# Fitting a nanobody to Sulba_0188

A protein surface that mixes greasy and charged side chains poses an awkward problem: a binder must cover the hydrocarbon without cutting polar groups off from water and leaving them unpartnered. The bacterial UPF0102 protein Sulba_0188 presented such a site, a helical face flanked by loops.

Target sequence: MSVKIGKEAEERACAYLEDEGYAILERNFYSKFGEIDVIALKESTLHFCEVKYSKRYDPIVRITPAKMQKIIKTIHYYLLTHKTRYDYQMDAILITNEKIEIIKNISY

Starting nanobody: EVQLVESGGGLVQAGESLRLSCAASGSTSGIFLSGWYRQPPGKQREGVAAIFEGDDTIYAESVKGRFAISKANAKNTVYLQMNSLRPEDTAVYYCKVMGLFNQYWGQGTQVTVSS

The two are predicted to dock like this:
Amino acid sequence: MSVKIGKEAEERACAYLEDEGYAILERNFYSKFGEIDVIALKESTLHFCEVKYSKRYDPIVRITPAKMQKIIKTIHYYLLTHKTRYDYQMDAILITNEKIEIIKNISY
Amino acid sequence: EVQLVESGGGLVQAGESLRLSCAASGSTSGIFLSGWYRQPPGKQREGVAAIFEGDDTIYAESVKGRFAISKANAKNTVYLQMNSLRPEDTAVYYCKVMGLFNQYWGQGTQVTVSS
């Protein structure tokens, strides 16, 4: 995915989340373990979001075990370095040319 | 299945130390993250410290420099050394471990710090 397409996908994801009532807390949050594309808050729950662009709709979100571990480590880095009392979950935001969809609870 | 048993809590005076232990039993081979959380009276649970496979550690800012997390892999045990305790450290302390598909919580151990 080109840098321009990736930036456009993240912009669309954030706009969609805001329209759905989420407050965007962070974009492109980095740690020594990995990165989180978007961190958002809705109804006292933190949403750690991975943004996925695809030209064709594919409802199956695949993240390798190694990447999932890096994301989980980065989530816990965020939780421990920010004074937060919110529950959290990990979501994917699937973006196609035609629509945007939130796939909730993609990790444990 | 993994079962976690915390121990080492109690009543101490401000400035004193405690060492918490979390012994894990069962199928522990997939665990890559272990940590300590705490729930102060009347508040939601908050993260305290985490240790990863490979021994990297992370601490909440409020405990950094006072608390130390460690593990003894041969004993399947995670420790939290808590030094220079303050009344605001009063909480139930919970051990948590995580693999890719599962997470497990202990039942908690009370730590009370009086002034």
């Amino acid at each position: 995915m080109s840098v321009k397409i990736g930036k456009e996908a993240e912009e669309r994801a954030c706009a969609y989340l805001e329209d759905e009532g989420y407050a965007i807390l962070e974009r492109n949050f980095y740690s020594k373990f990995g990165e989180i594309d978007v961190i958002a808050l809705k109804e006292s729950t933190l949403h750690f979001c991975e943004v996925k662009y695809s030209k064709r709709y594919d409802p199956i979100v695949r993240i390798t075990p190694a990447k999932m571990q890096k994301i989980i480590k980065t989530i816990h880095y965020y939780l421990l370095t920010h004074k937060t009392r919110y529950d959290y979950q990990m979501d994917a935001i699937l973006i196609t040319n035609e629509k945007i969809e939130i796939i909730k609870n993609i990790s444990y | 299945e993994v079962q976690l048993v915390e121990s080492g809590g109690g009543l101490v005076q401000a400035g004193e130390s405690l060492r918490l232990s979390c012994a894990a039993s069962g199928s522990t081979s997939g665990i890559f993250l272990s940590g300590w959380y705490r729930q102060p009276p009347g508040k939601q649970r908050e993260g305290v410290a985490a240790i990863f496979e490979g021994d990297d550690t992370i601490y909440a800012e409020s405990v950094k420099g006072r608390f130390a997390i460690s593990k003894a892999n041969a004993k399947n045990t995670v420790y939290l050394q808590m030094n220079s305790l303050r009344p605001e450290d009063t909480a139930v302390y919970y051990c948590k471990v995580m693999g890719l598909f599962n997470q497990y919580w202990g039942q908690g151990t009370q730590v009370t710090v009086s002034s």

All structures and outcomes here came from a prediction model, and real binding may differ. Residues are numbered sequentially along each chain, without an antibody numbering scheme. Each mutant was compared with the parent sequence, meaning the best design up to that point.

## 1. p.Phe32Pro

The mutant carrying p.Phe32Pro was predicted to bind far less well than the parent sequence. The binder's Phe32, in CDR1, had rested against Gln69, Ile72 and Lys73 on the target helix. Proline left no reliable docking arrangement, perhaps because it both removed that broad ring and constrained the loop.

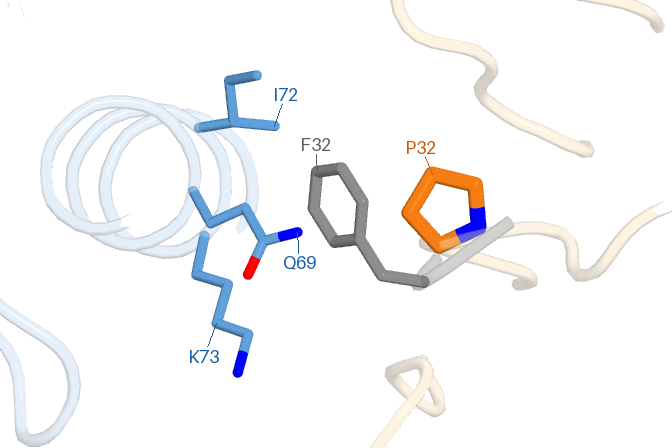
The p.Phe32Pro replacement, with the old side chain gray, the new one orange, and target Gln69, Ile72 and Lys73 blue. These views use one predicted model apiece and draw its polar contacts as dashes; the text follows the consensus of the predictions, so the two can differ.

## 2. p.Asp56Leu

The p.Asp56Leu replacement sharply reduced predicted affinity. Asp56, in CDR2, had lain against the target's Phe33. Leucine might seem a natural partner for that ring, yet the model could not place the mutant confidently. With the target's Lys32 next door, the negative charge may have mattered more.

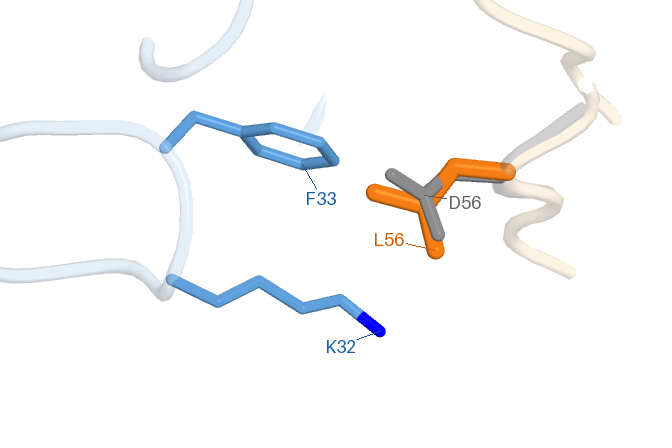
The p.Asp56Leu replacement beside target Lys32 and Phe33.

## 3. p.Leu100Ile

The takeaway for p.Leu100Ile was that modelled binding held steady. At this CDR3 position, both isomers met the target's Pro65, Met68 and Gln69, suggesting that the patch accepted hydrocarbon of this size with either branching pattern.

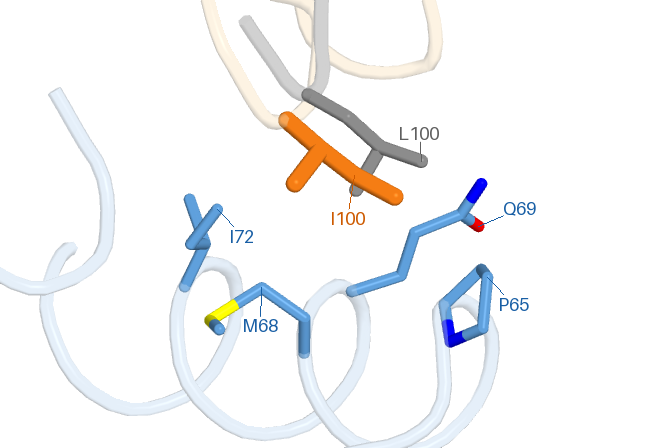
The p.Leu100Ile replacement with target Pro65, Met68, Gln69 and Ile72.

## 4. p.Glu53Asp + p.Leu100Arg

With p.Glu53Asp + p.Leu100Arg in place, the parent sequence was expected to remain the better binder. Glu53, in CDR2, had no stable partner, whereas Leu100 had covered the target's Pro65, Met68 and Gln69. The mutant's position was uncertain. Arginine's charge plausibly suited that largely nonpolar patch poorly, but this pair could not separate the two effects.

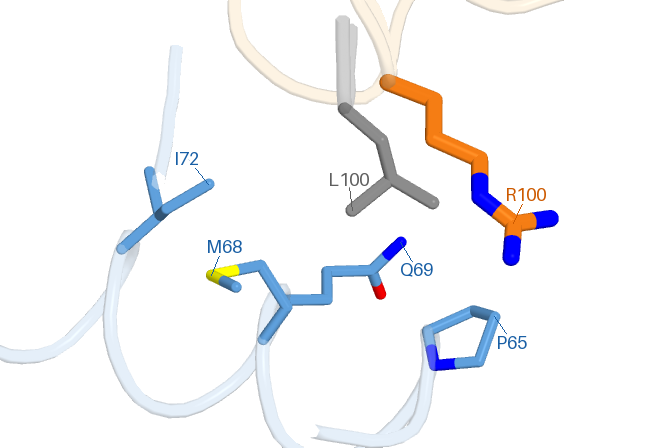
The p.Leu100Arg replacement, laid onto the parent's pose, with target Pro65, Met68, Gln69 and Ile72.

## 5. p.Leu33Val + p.Phe52Leu

The model estimated that p.Leu33Val + p.Phe52Leu diminished binding. The binder's Leu33, in CDR1, had touched target His76, while its Phe52, in CDR2, had met target Phe33 and Lys73. No convincing complex emerged. Both replacements shrank a side chain, so either could have left a gap.

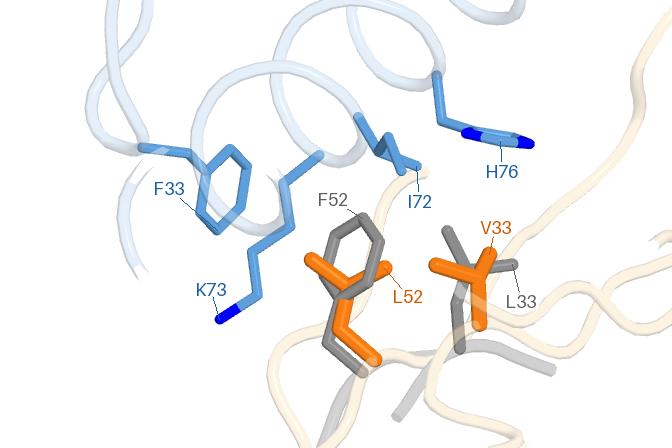
The p.Leu33Val and p.Phe52Leu replacements with target Phe33, Ile72, Lys73 and His76.

## 6. p.Leu33Gln

Carrying p.Leu33Gln, the binder fell far short of the parent sequence in predicted binding. Leucine's packing against target His76 gave way to an unresolved binding mode. Glutamine is similar in bulk, so the likely cost was a polar amide in a spot that favored hydrocarbon.

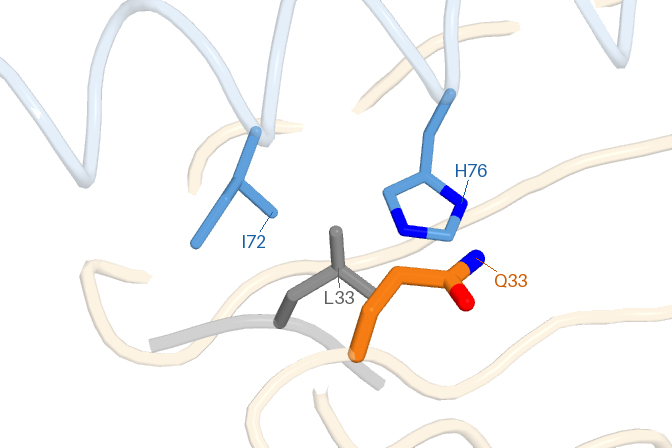
The p.Leu33Gln replacement near target Ile72 and His76.

## 7. p.Ile58Tyr

The p.Ile58Tyr replacement lowered computed affinity. Ile58, in CDR2, had nestled among the target's Phe33, Tyr77 and Leu80, and the tyrosine mutant found no dependable fit. A long, rigid ring may have been too much for that hydrophobic cluster to accommodate.

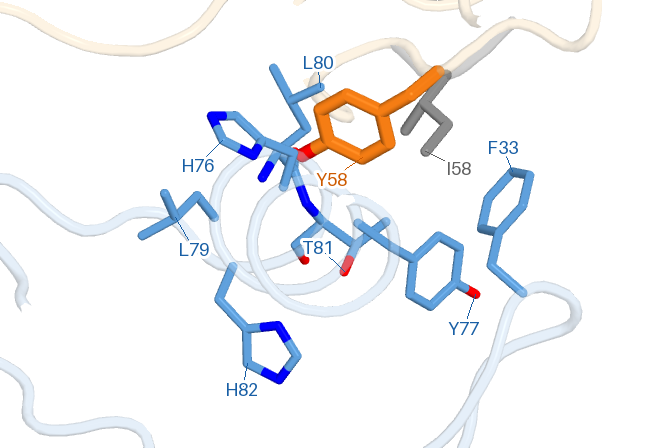
The p.Ile58Tyr replacement, laid onto the parent's pose, with target residues including Phe33, Tyr77 and Leu80.

## 8. p.Leu33Ile

For p.Leu33Ile, the verdict was essentially unchanged predicted binding. Isoleucine kept the contact with target His76 and also reached Ile72 and Lys73, but the binder's Met98 lost its hold on Ile72. The packing seemed to have been redistributed with little net gain, and the parent sequence stayed.

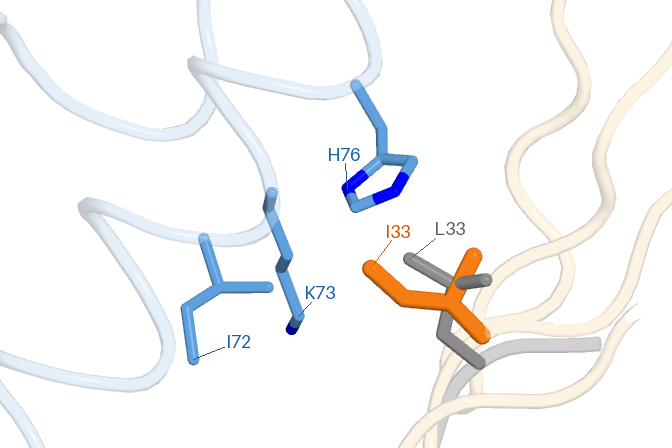
The p.Leu33Ile replacement with target Ile72, Lys73 and His76.

## 9. p.Phe32Tyr + p.Tyr59Pro

Once p.Phe32Tyr + p.Tyr59Pro went in, the parent sequence was the far better binder in the model. Binder Phe32 had covered target Gln69, Ile72 and Lys73, while Tyr59, in CDR2, had only grazed target Leu80. The mutant could not be docked with confidence. The added hydroxyl might have been hard to bury, or proline might have distorted the backbone.

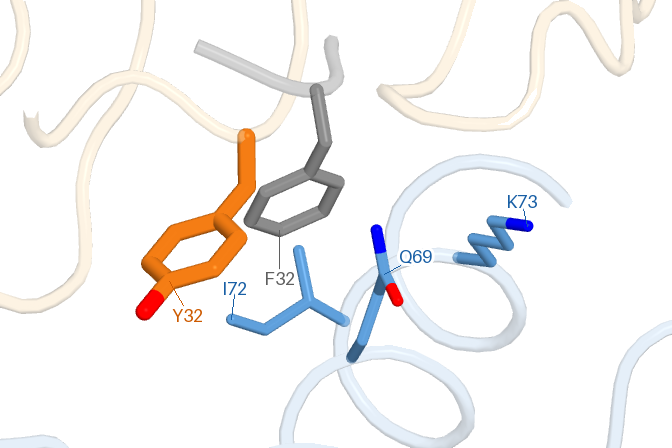
The p.Phe32Tyr replacement with target Gln69, Ile72 and Lys73.

## 10. p.Ile58His + p.Phe101Ile

By the model's estimate, p.Ile58His + p.Phe101Ile greatly weakened binding. Ile58 had sat against target Phe33, Tyr77 and Leu80, and Phe101, in CDR3, had merely brushed target Tyr108. Neither new residue could be located reliably on the target. A polar ring in the hydrophobic cluster was a reasonable suspect, although histidine was not tested alone.

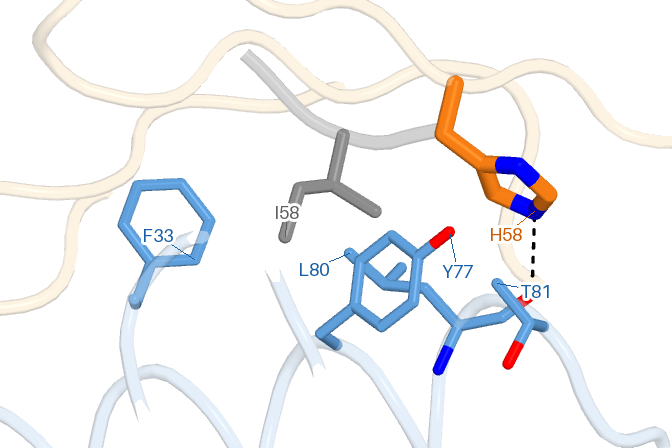
The p.Ile58His replacement with target Phe33, Tyr77, Leu80 and Thr81.

## 11. p.Phe32Leu

The binder bearing p.Phe32Leu was predicted to underperform the parent sequence. Its placement became doubtful, even though leucine preserved the position's greasy character. Spanning target Gln69, Ile72 and Lys73 apparently called for something more like phenylalanine's wide, flat face.

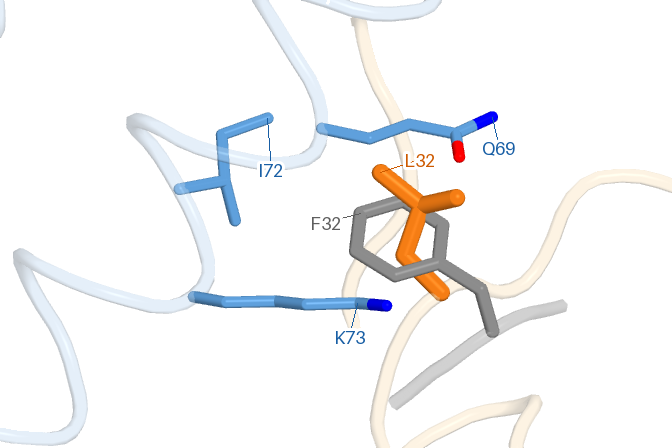
The p.Phe32Leu replacement with target Gln69, Ile72 and Lys73.

## 12. p.Asp56Glu + p.Lys96Leu

Together, p.Asp56Glu + p.Lys96Leu enhanced predicted affinity, and this mutant became the parent sequence. Glu56 retained the charge and the contact with target Phe33 while extending to target Lys32. In CDR3, Leu96 gave up lysine's hydrogen bond to target Tyr88 and only skimmed His76.

The binder's Glu53 also formed a salt bridge with target Lys73. Better placement of acids near lysines may have helped, as may removing a positive charge, but neither replacement could be credited alone.

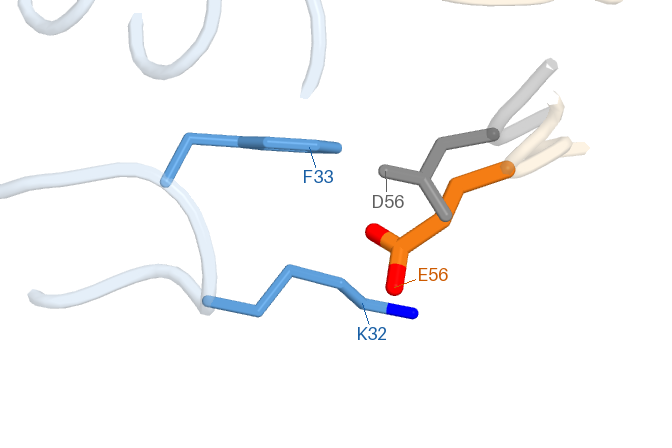
The p.Asp56Glu replacement with target Lys32 and Phe33.

## 13. p.Ile58Val

The upshot of p.Ile58Val was improved modelled binding, and it was carried forward. In the current parent, Ile58 met only target Tyr77 and Leu80; valine met both and recovered Phe33. The smaller side chain perhaps let the surfaces settle closer.

Contacts with target Tyr108 shifted too: binder Phe101 now leaned on it, while Met98's packing and a hydrogen bond from the Gly99 backbone disappeared.

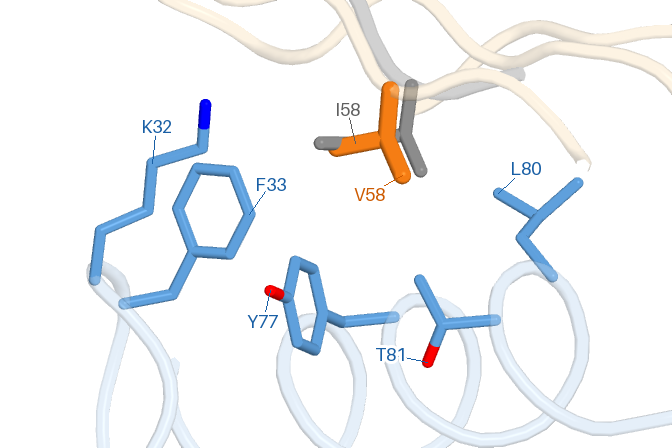
The p.Ile58Val replacement with target residues including Phe33, Tyr77 and Leu80.

## 14. p.Phe52Met + p.Gln103Leu

With p.Phe52Met + p.Gln103Leu introduced, the parent sequence was expected to be much the stronger binder. The nanobody docked differently: Met52 abandoned phenylalanine's contacts with target Phe33 and Lys73 and scarcely reached Thr81. In CDR3, Gln103 had been at the fringe of target Tyr88, but Leu103 landed on Lys73. Losing an aromatic anchor, adding a sticky leucine, or both could have driven the move.

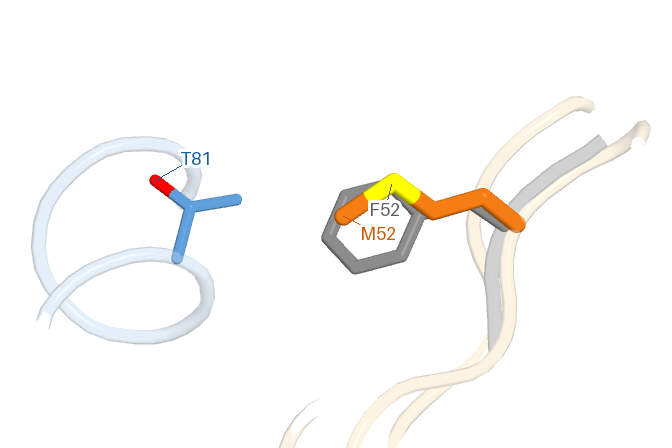
The p.Phe52Met replacement near target Thr81, with the old binder laid onto the new pose.

## 15. p.Phe32Ser

The model estimated that p.Phe32Ser weakened binding. Serine lost target Ile72 and made only glancing contact with Gln69 and Lys73. Binder Glu53 also lost a hydrogen bond to target Gln69, and Leu100 slipped off Pro65 and Met68.

New packing by binder Tyr37 and Leu96 on target His76, and by Met98 on Gln69, did not compensate. The phenyl ring seemed to help hold neighboring loops against the helix.

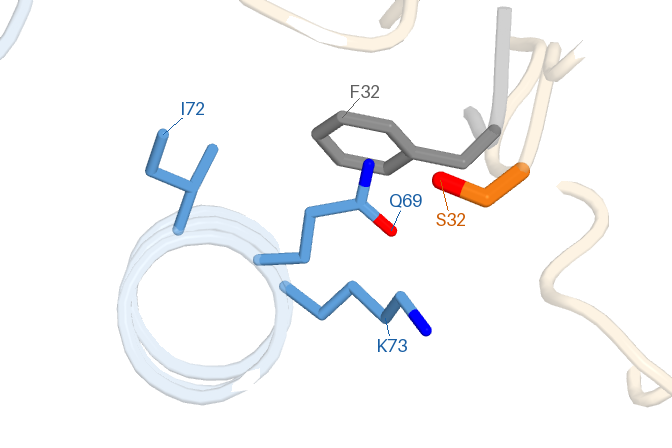
The p.Phe32Ser replacement with target Gln69, Ile72 and Lys73.

## 16. p.Glu53Trp

The mutant with p.Glu53Trp trailed the parent sequence badly in predicted binding. Glu53 had supplied a hydrogen bond to target Gln69 and a salt bridge to Lys73. Bulky, uncharged tryptophan could not reproduce that pairing, which probably explains why no credible docking remained.

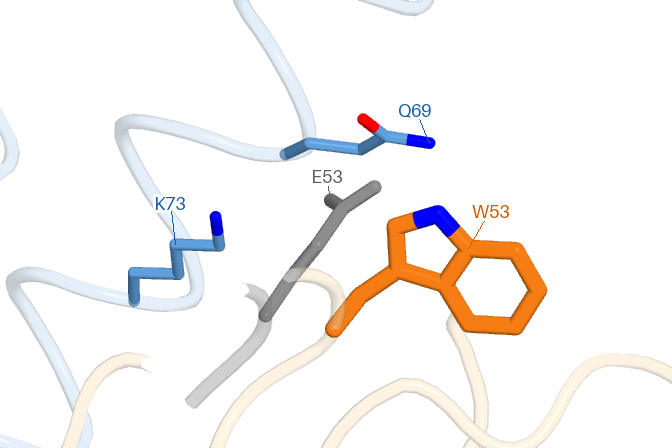
The p.Glu53Trp replacement with target Gln69 and Lys73.

## 17. p.Glu53Asp

The p.Glu53Asp replacement raised predicted affinity and joined the parent sequence. Aspartate kept both bonds to target Gln69 and Lys73, while a salt bridge between binder Glu56 and target Lys32 was lost, so the contacts did not explain the gain. A shorter side chain may have sacrificed less flexibility on binding.

The result also cast suspicion on arginine in mutant 4, although the background sequence had since changed.

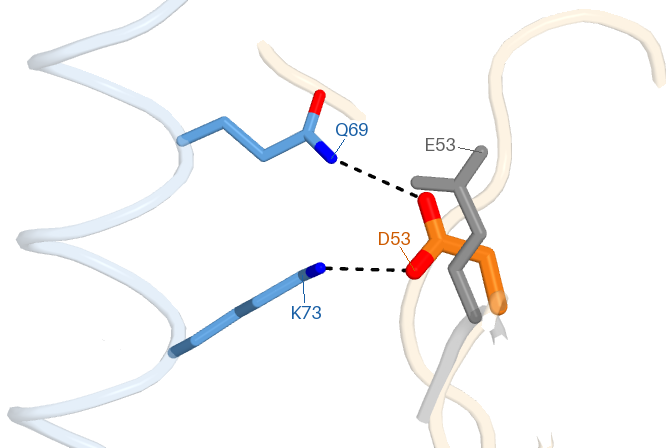
The p.Glu53Asp replacement with target Gln69 and Lys73.

## 18. p.Leu96Lys + p.Gly99Asp

The takeaway for p.Leu96Lys + p.Gly99Asp was that computed binding deteriorated. Leu96 had lightly touched target His76 and Tyr86, and the restored lysine hydrogen-bonded to His76. In CDR3, Gly99 had grazed target Ile72, but aspartate found no lasting partner.

The binder also lost hydrogen bonds from Tyr37 to target His76 and from Asp53 to Gln69, along with Leu100's packing on Tyr108. Lysine may have displaced Tyr37, or aspartate may have strained the loop.

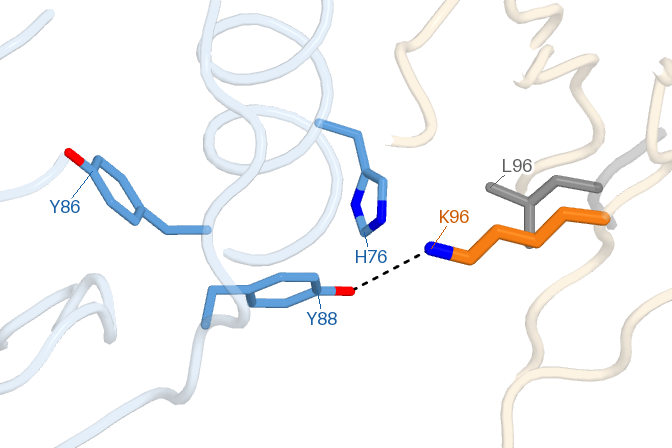
The p.Leu96Lys replacement with target His76, Tyr86 and Tyr88.

## What this target wants

The best design was mutant 17, carrying p.Glu53Asp + p.Asp56Glu + p.Ile58Val + p.Lys96Leu. It was predicted to bind far better than the starting nanobody, with moderate confidence in its interface.

Final sequence: EVQLVESGGGLVQAGESLRLSCAASGSTSGIFLSGWYRQPPGKQREGVAAIFDGDETVYAESVKGRFAISKANAKNTVYLQMNSLRPEDTAVYYCLVMGLFNQYWGQGTQVTVSS

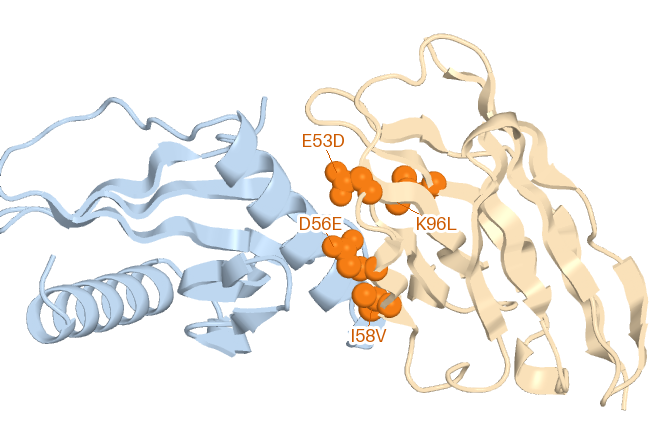
The final complex, with the target pale blue, the binder pale orange, and side chains that differ from the start as orange spheres.

The predictions favored hydrophobic coverage of the target helix: phenylalanine at binder position 32, leucine or isoleucine at 33 and 100, and the untested Met98 against target Ile72 and His76. Around target Phe33, they favored keeping binder Phe52 and using a compact valine at 58, which also met target Tyr77 and Leu80.

Acids suited the lysine-bearing edges, with aspartate at binder position 53 facing target Gln69 and Lys73, and glutamate at 56 near target Lys32, though that replacement helped only as tested, alongside Leu96. The binder's framework contributed as well, with Tyr37 hydrogen-bonded to target His76, Gln44 against Arg85 and Trp105 against Tyr86.

The predictions argued against shrinking binder Phe32, making position 33 polar, putting a ring at 58, or trading the acids at 53 and 56 for hydrophobic side chains.